# Antibody edits against a bacterial cold shock protein

The surface this antibody Fv covers is a patchwork of strands, loops and a short helix, with aromatic rings lying near charged side chains. It belongs to a cold shock DNA-binding transcriptional regulator from Alphaproteobacteria.

Target sequence: METIQDNNRQDENSLTGIVKWFNPGKGYGFIAPDQGGNDIFVHISAVQHAGLRKLNEGERVRFALQQREGRVAAIGIERLH

Starting design: VH: QVQLVQSGAEVKKPGASVKVSCKAFGYTFTHYYIHWVRQAPGQGLEWVGWIDTFDGETRYAQKFQGRVTMTRDTSISTAYMELSRLRSDDTAVYYCAREPFYLFLGFDSWGQGTMVTVSS VL: DIQMTQSPSSVSASVGDRVTIACQASQYISNYLNWYQQRPGKAPQLLIYKASSLQSGVPSRFSGSGSGTDFTLTINSLQPEDFATYYCQQDKSSPFTFGGGTKLEIK

Here is the predicted structure of the unmutated complex.
């Protein structure tokens, strides 16, 4: 418990949503977050880092937001069902 | 295997320009940033800038702004760095290095370096 | 710009020793700190990312710690192949600046 509460854990910041579309050829897609707001960009690098080959339209996922240089992307992708 | 292969050494006079290439092998080029880092003889590492290989956006360290241009050609998986108005203190080994988008995983593969010598 | 200060600038140690290298950022960088090893005449190689995550293929005698502004690279049980220069780098915000380096010499 104590060792997994730090900010490297993304469970406290985890979001859920539905894959709006993902193009493996272009290497990115978007997730429609369950809480509303703007669609969330997801790059294939984050998908592959999570051990997945691609995402499919309509698929439910858990993810966290990563900010860098004013850009935001989904990371820590986890399929739900 | 992932490999970045850079163009050969260059000798230039002050005031000239140099363009260094960095060809990627063994991975999907447009899925990674390419960074450029230089190292003067006997000195430390200095970040020059980066290019997003997917959309071509660049950011440069302030000291190189106006003298450096980073480009890429996705059809041949190659990044370029051009440095203009060369001075003797631009003498350095110039490295390219890749980084996965958005993950803060560091520069996980580096080219072999390109020595650029600027002398009268 | 975020300035990165490494100490010491050089260290001499024996095989089997434990060595620590410090890195300090001029601003808060959370854990966005990488460590690289550079052998003479070679390109740098990534050792540690996100302050403490060990890059694949790097021996477990290397470890990183710290958060915020103060970071440490530790090499346990120093080996002859660890003769190199070590650099920290912040990647929180551009320019992605490096520390001045620490040269490790093996006795």
């Amino acid at each position: 418990m104590e060792t997994i509460q730090d900010n490297n854990r993304q469970d406290e910041n985890s979001l859920t949503g539905i894959v709006k579309w993902f193009n493996p050829g272009k290497g990115y897609g978007f997730i429609a977050p369950d809480q509303g707001g703007n669609d969330i960009f997801v790059h294939i690098s984050a998908v592959q880092h999570a051990g997945l080959r691609k995402l499919n339209e309509g698929e439910r996922v858990r993810f966290a937001l990563q900010q860098r240089e004013g850009r935001v992307a989904a990371i820590g992708i986890e399929r739900l069902h | 295997q992932v490999q970045l292969v850079q163009s050969g050494a260059e000798v230039k006079k002050p005031g000239a320009s140099v363009k260094v290439s960095c060809k990627a092998f063994g991975y999907t080029f447009t899925h990674y940033y390419i960074h450029w880092v230089r190292q003067a003889p006997g000195q430390g590492l200095e970040w020059v800038g980066w290019i997003d290989t997917f959309d071509g956006e660049t950011r440069y360290a302030q000291k190189f702004q106006g003298r450096v241009t980073m480009t890429r050609d996705t059809s041949i998986s190659t990044a370029y760095m051009e440095l203009s108005r060369l001075r003797s203190d631009d003498t350095a080994v110039y490295y390219c290095a890749r980084e996965p988008f958005y993950l803060f995983l560091g520069f996980d593969s580096w080219g072999q370096g390109t020595m650029v010598t600027v002398s009268s | 710009d975020i300035q990165m200060t490494q100490s010491p600038s050089s260290v001499s140690a024996s095989v089997g020793d434990r060595v620590t290298i410090a890195c300090q950022a001029s601003q808060y960088i959370s854990n966005y700190l990488n460590w690289y090893q550079q052998r003479p005449g070679k390109a740098p190689q990534l050792l540690i990312y996100k302050a403490s995550s060990l890059q694949s293929g790097v021996p477990s005698r290397f470890s990183g710690s710290g958060s915020g502004t103060d970071f440490t690279l530790t090499i346990n049980s120093l080996q002859p192949e660890d003769f190199a220069t070590y650099y920290c780098q912040q990647d929180k915000s551009s320019p992605f600046t490096f520390g001045g380096g620490t040269k490790l010499e093996i006795k």

All structures and outcomes here come from computation, not laboratory measurement. Binder residues are marked HC (heavy chain) or LC (light chain), unmarked residues are the target's, and numbering is sequential along each chain. Each candidate is compared with its parent, the best design so far.

## HC F to D at position 104

HC F104 rests against Q66 and R68. Is aspartate a gain, a loss or neutral for binding?

A large predicted loss. No reliable pose emerges, suggesting that a negative charge cannot replace the ring's packing, even beside arginine.

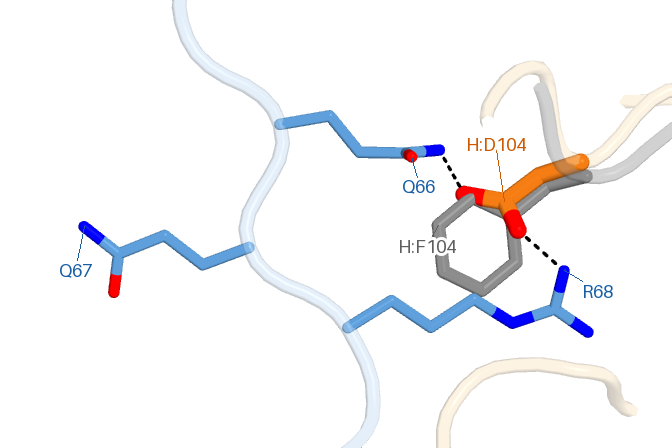
HC F to D at position 104 near Q66, Q67 and R68, with the old side chain gray, the new one orange and target residues blue. In every panel, a dashed line is a polar contact in that particular model; the description keeps to bonds found in a majority of the models.

## HC F to M at position 54

HC F54 lies against Y28. Does methionine improve binding?

Yes, predicted binding improves, and this candidate becomes the parent. Methionine only grazes K26, Y28 and H43, so its advantage may lie in flexibility.

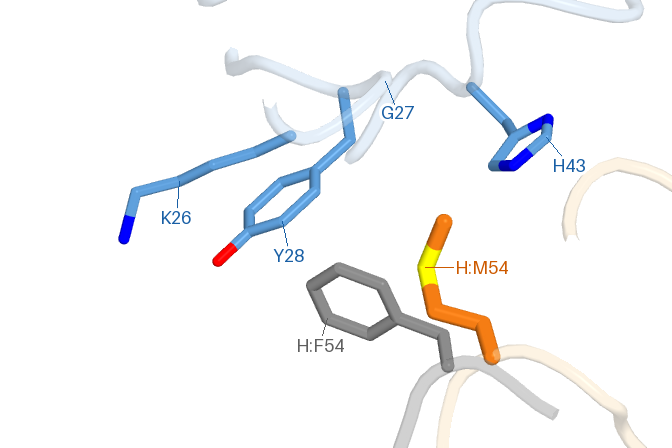
HC F to M at position 54, with K26, Y28 and H43.

## HC L to I at position 105

HC L105 touches H49. Does isoleucine strengthen, weaken or preserve binding?

It roughly preserves it, by this estimate, and the parent stays. Isoleucine makes no lasting contact, while HC Y102 picks up R68. The H49 contact may be dispensable or compensated.

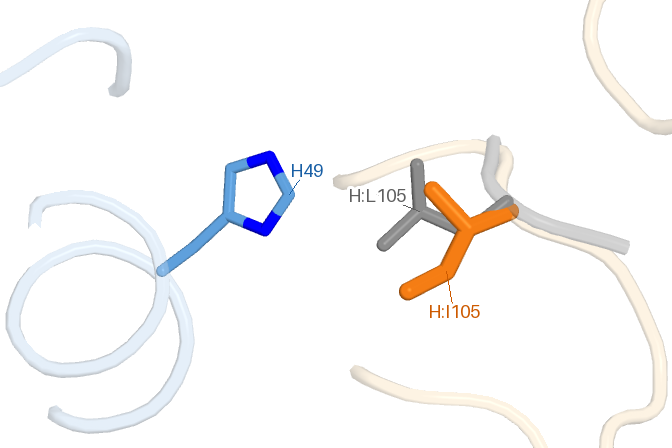
HC L to I at position 105, with H49.

## HC M to F at position 54 and L to F at position 103

HC M54 brushes K26, Y28 and H43, while HC L103 nestles among S45, A46, H49 and I75. What would you expect from phenylalanine at both?

Expect much weaker binding. In a shifted pose, HC F54 skims Y28 and HC F103 meets Q66, Q67, R68, R71 and A73. Leaving the helix may hurt, but this candidate also undoes the favorable methionine edit.

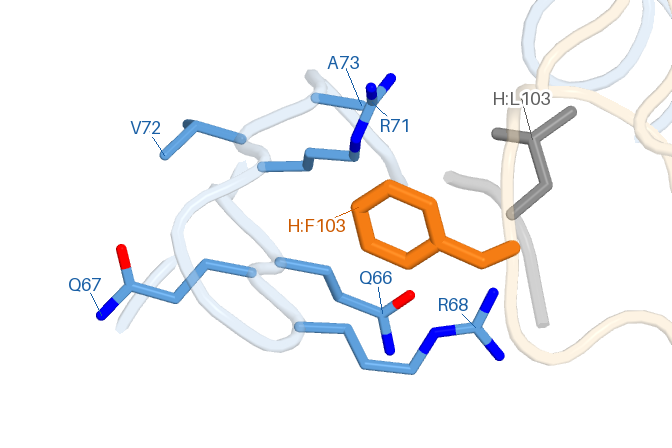
HC L to F at position 103 near Q66, R68 and R71, with the old binder overlaid on the new pose.

## HC F to L at position 101 and L to F at position 103

HC F101 contacts H43, and HC L103 contacts the helix and I75. Does this pair improve, impair or maintain binding?

It likely impairs it, according to the prediction. Both positions keep their partners, and the HC F103 backbone adds a hydrogen bond to R68. The contacts neither explain the decline nor single out an edit.

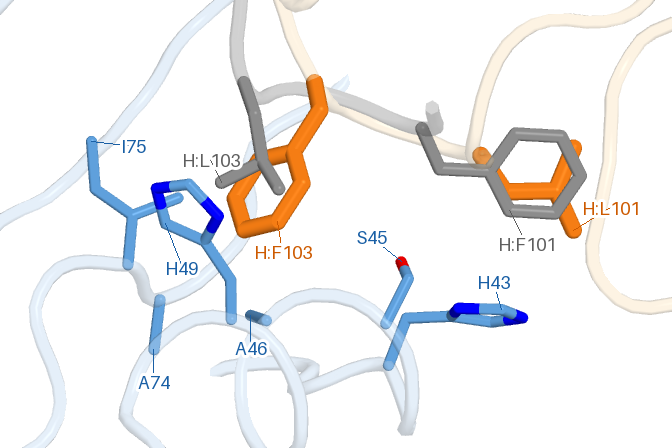
HC F to L at position 101 and L to F at position 103, with H43, S45, H49 and I75.

## HC E to N at position 99

HC E99 forms a salt bridge with R68. Tighter or looser binding with asparagine?

Looser, as modelled. Asparagine hardly reaches R68, and HC H31 and HC F101 lose their packing against H43. New hydrogen bonds elsewhere apparently cannot make up for the missing charge pair.

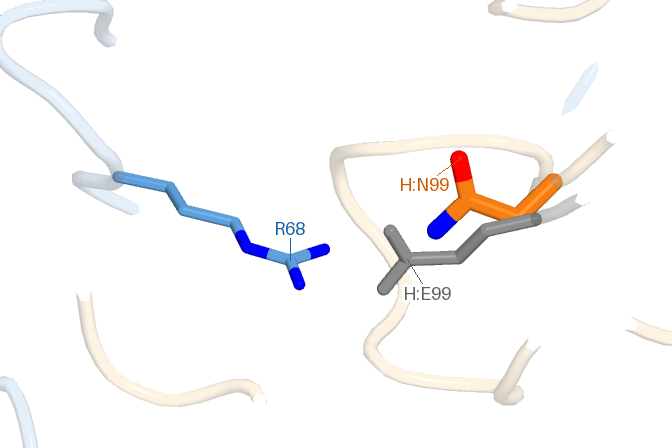
HC E to N at position 99, with R68.

## HC F to M at position 101

HC F101 leans on H43. Would you call methionine a gain, a loss or neutral?

A predicted gain, and it is carried forward. Methionine keeps the H43 contact, and its backbone hydrogen-bonds to S45. HC Y102 gains H43 as HC H31 loses it, and the HC L103 backbone bonds to R68. A pliable side chain may help the loop settle.

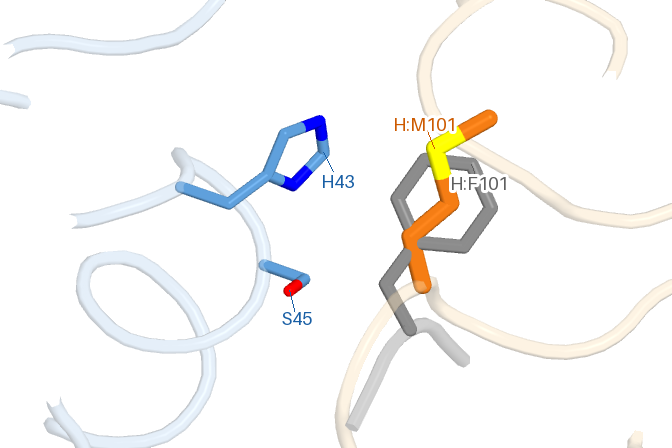
HC F to M at position 101, with H43 and S45.

## HC H to L at position 31 and W to K at position 50

HC H31 touches G27 and I44, and HC W50 lies against E69. Does this pair bind better than the parent?

Yes, computed binding improves, and both edits are kept. The pose shifts: leucine meets G27, Y28 and H43, its backbone bonding to H43, while lysine forms a salt bridge with E69. HC D52 and HC R59 lose their bridges to R71 and E69, respectively. Either the new packing or the new charge pair could be responsible.

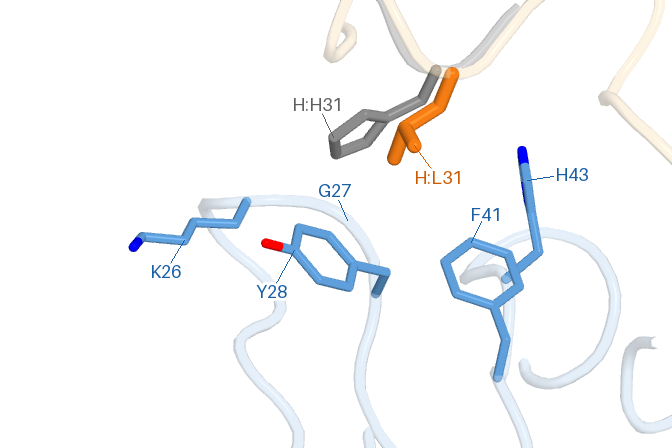
HC H to L at position 31 near G27, Y28 and H43, with the old binder overlaid on the new pose.

## LC Y to S at position 32

LC Y32 hydrogen-bonds to the N8 backbone. Is binding strengthened, weakened or preserved with serine?

About preserved, by this estimate, so the parent stands. Serine finds no stable partner, and LC D91 loses its bond to R68. New contacts from HC Y33 to R68 and E69 may compensate.

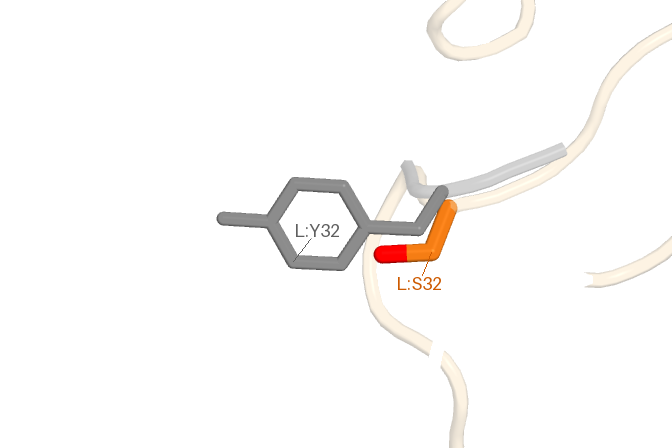
LC Y to S at position 32, with the old binder overlaid on the new pose.

## HC P to G at position 100 and L to V at position 103

HC P100 sits against S45, and HC L103 now touches H43 and Q66. What should happen with glycine and valine?

Expect far weaker binding. The antibody cannot be placed with confidence. Glycine may loosen the loop and valine may reach too little surface, but their effects are not separated.

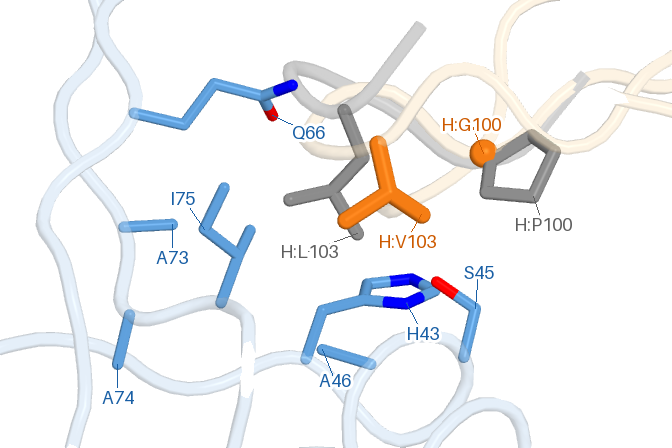
HC P to G at position 100 and L to V at position 103, with H43, S45 and Q66.

## HC L to G at position 103 and F to V at position 104

HC L103 meets H43 and Q66, while HC F104 covers N8, Q66 and R68. Is binding improved, impaired or maintained?

Severely impaired, in the prediction. The pose moves, leaving glycine a backbone hydrogen bond to Q66 and valine a contact with R68. Together, the edits probably remove too much packing surface.

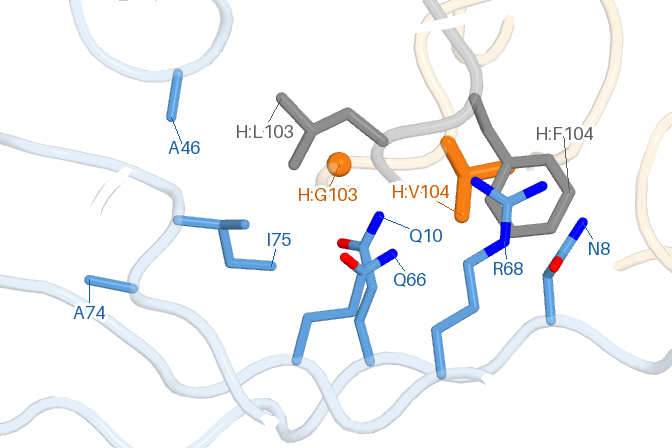
HC L to G at position 103 and F to V at position 104, with N8, Q66 and R68.

## HC L to I at position 103

HC L103 presses against H43 and Q66. Does its isomer bind tighter or looser?

Looser, as computed. Isoleucine keeps both partners and adds A46, I75 and a backbone bond to R68. These contacts do not explain the loss; branching nearer the backbone may strain the loop.

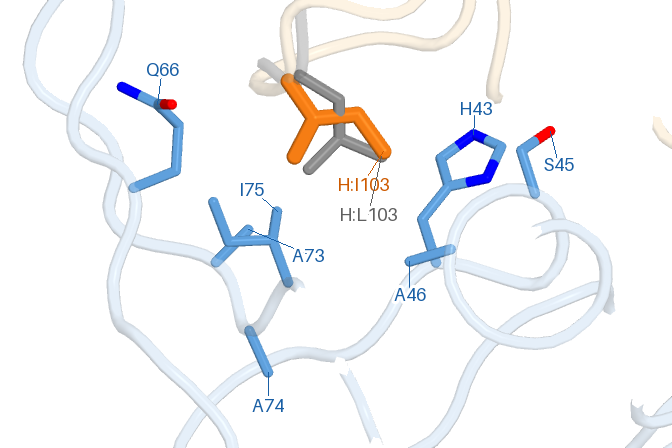
HC L to I at position 103, with H43, A46, Q66 and I75.

## HC L to Y at position 103

The parent again has HC L103 against H43 and Q66. Gain, loss or neutral with tyrosine?

A predicted loss. Tyrosine spreads over additional helix and strand residues and hydrogen-bonds to the H43 and A74 backbones, while LC D91 loses its bond to R68. Accommodating the ring may cost more than its contacts return.

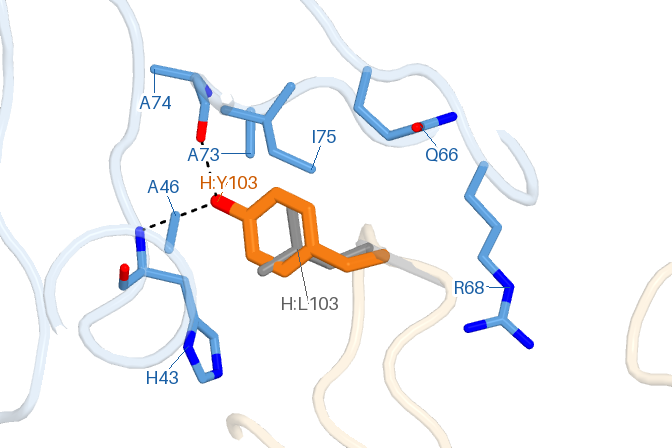
HC L to Y at position 103, with H43, Q66 and A74.

## HC L to F at position 105

HC L105 rests on S45 and H49. Does phenylalanine improve on the parent?

No, predicted binding is on a par, and leucine stays. The ring adds A46 and I75, but HC Y32 loses its hydrogen bond to S45, perhaps an even trade.

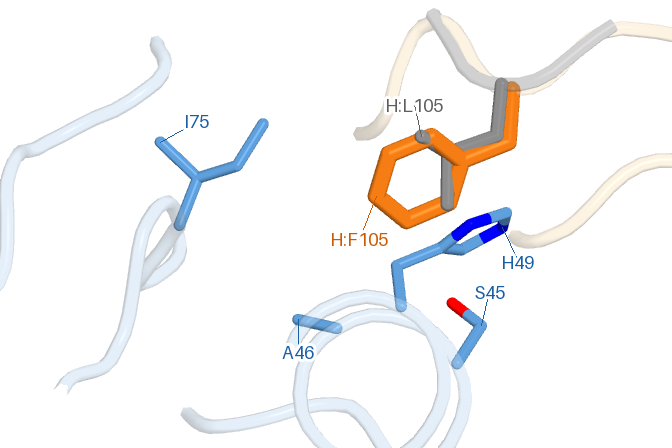
HC L to F at position 105, with S45, A46, H49 and I75.

## HC P to I at position 100

HC P100 contacts S45. Would isoleucine strengthen, weaken or preserve binding?

It weakens it greatly, by this estimate. Isoleucine still touches S45, but the pose shifts. HC T28 loses its bond to K26, HC L31 its bond to H43, and HC Y32 its packing there, while HC K50 nears the like-charged R68. Proline's rigidity probably shapes the loop.

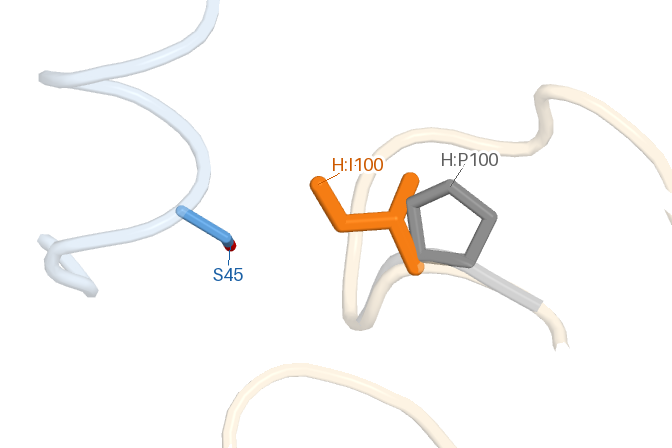
HC P to I at position 100 near S45, with the old binder overlaid on the new pose.

## What this target wants from a binder

The best candidate carries four HC edits: H to L at position 31, W to K at position 50, and F to M at positions 54 and 101. Its predicted binding is far better than the starting design's, and its interface is confidently modelled.

Final design: VH: QVQLVQSGAEVKKPGASVKVSCKAFGYTFTLYYIHWVRQAPGQGLEWVGKIDTMDGETRYAQKFQGRVTMTRDTSISTAYMELSRLRSDDTAVYYCAREPMYLFLGFDSWGQGTMVTVSS VL: DIQMTQSPSSVSASVGDRVTIACQASQYISNYLNWYQQRPGKAPQLLIYKASSLQSGVPSRFSGSGSGTDFTLTINSLQPEDFATYYCQQDKSSPFTFGGGTKLEIK

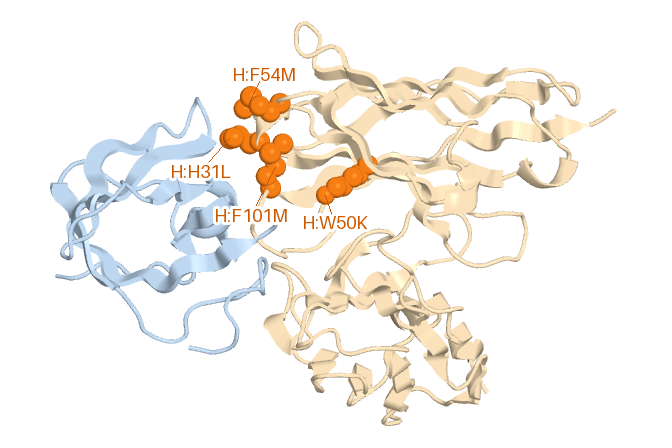
The final complex, with the target pale blue, the binder pale orange and changed side chains as orange spheres.

The predictions favor an interface built around the third HC binding loop: rigid HC P100 against S45, flexible methionine at HC 101, leucine at HC 103 against H43 and Q66, and aromatic HC F104 over Q66 and R68. HC Y102 contacts F41 and R71 but is untested.

They also favor acidic HC E99 opposite R68 and methionine over phenylalanine at HC 54. Nonpolar HC L31 near Y28 and basic HC K50 opposite E69 are supported only as a pair. HC 105 and LC 32 tolerate the replacements tried.

The predictions argue against neutralizing HC E99, replacing HC P100, removing the HC F104 ring or exchanging HC L103, even for a residue that touches more of the target.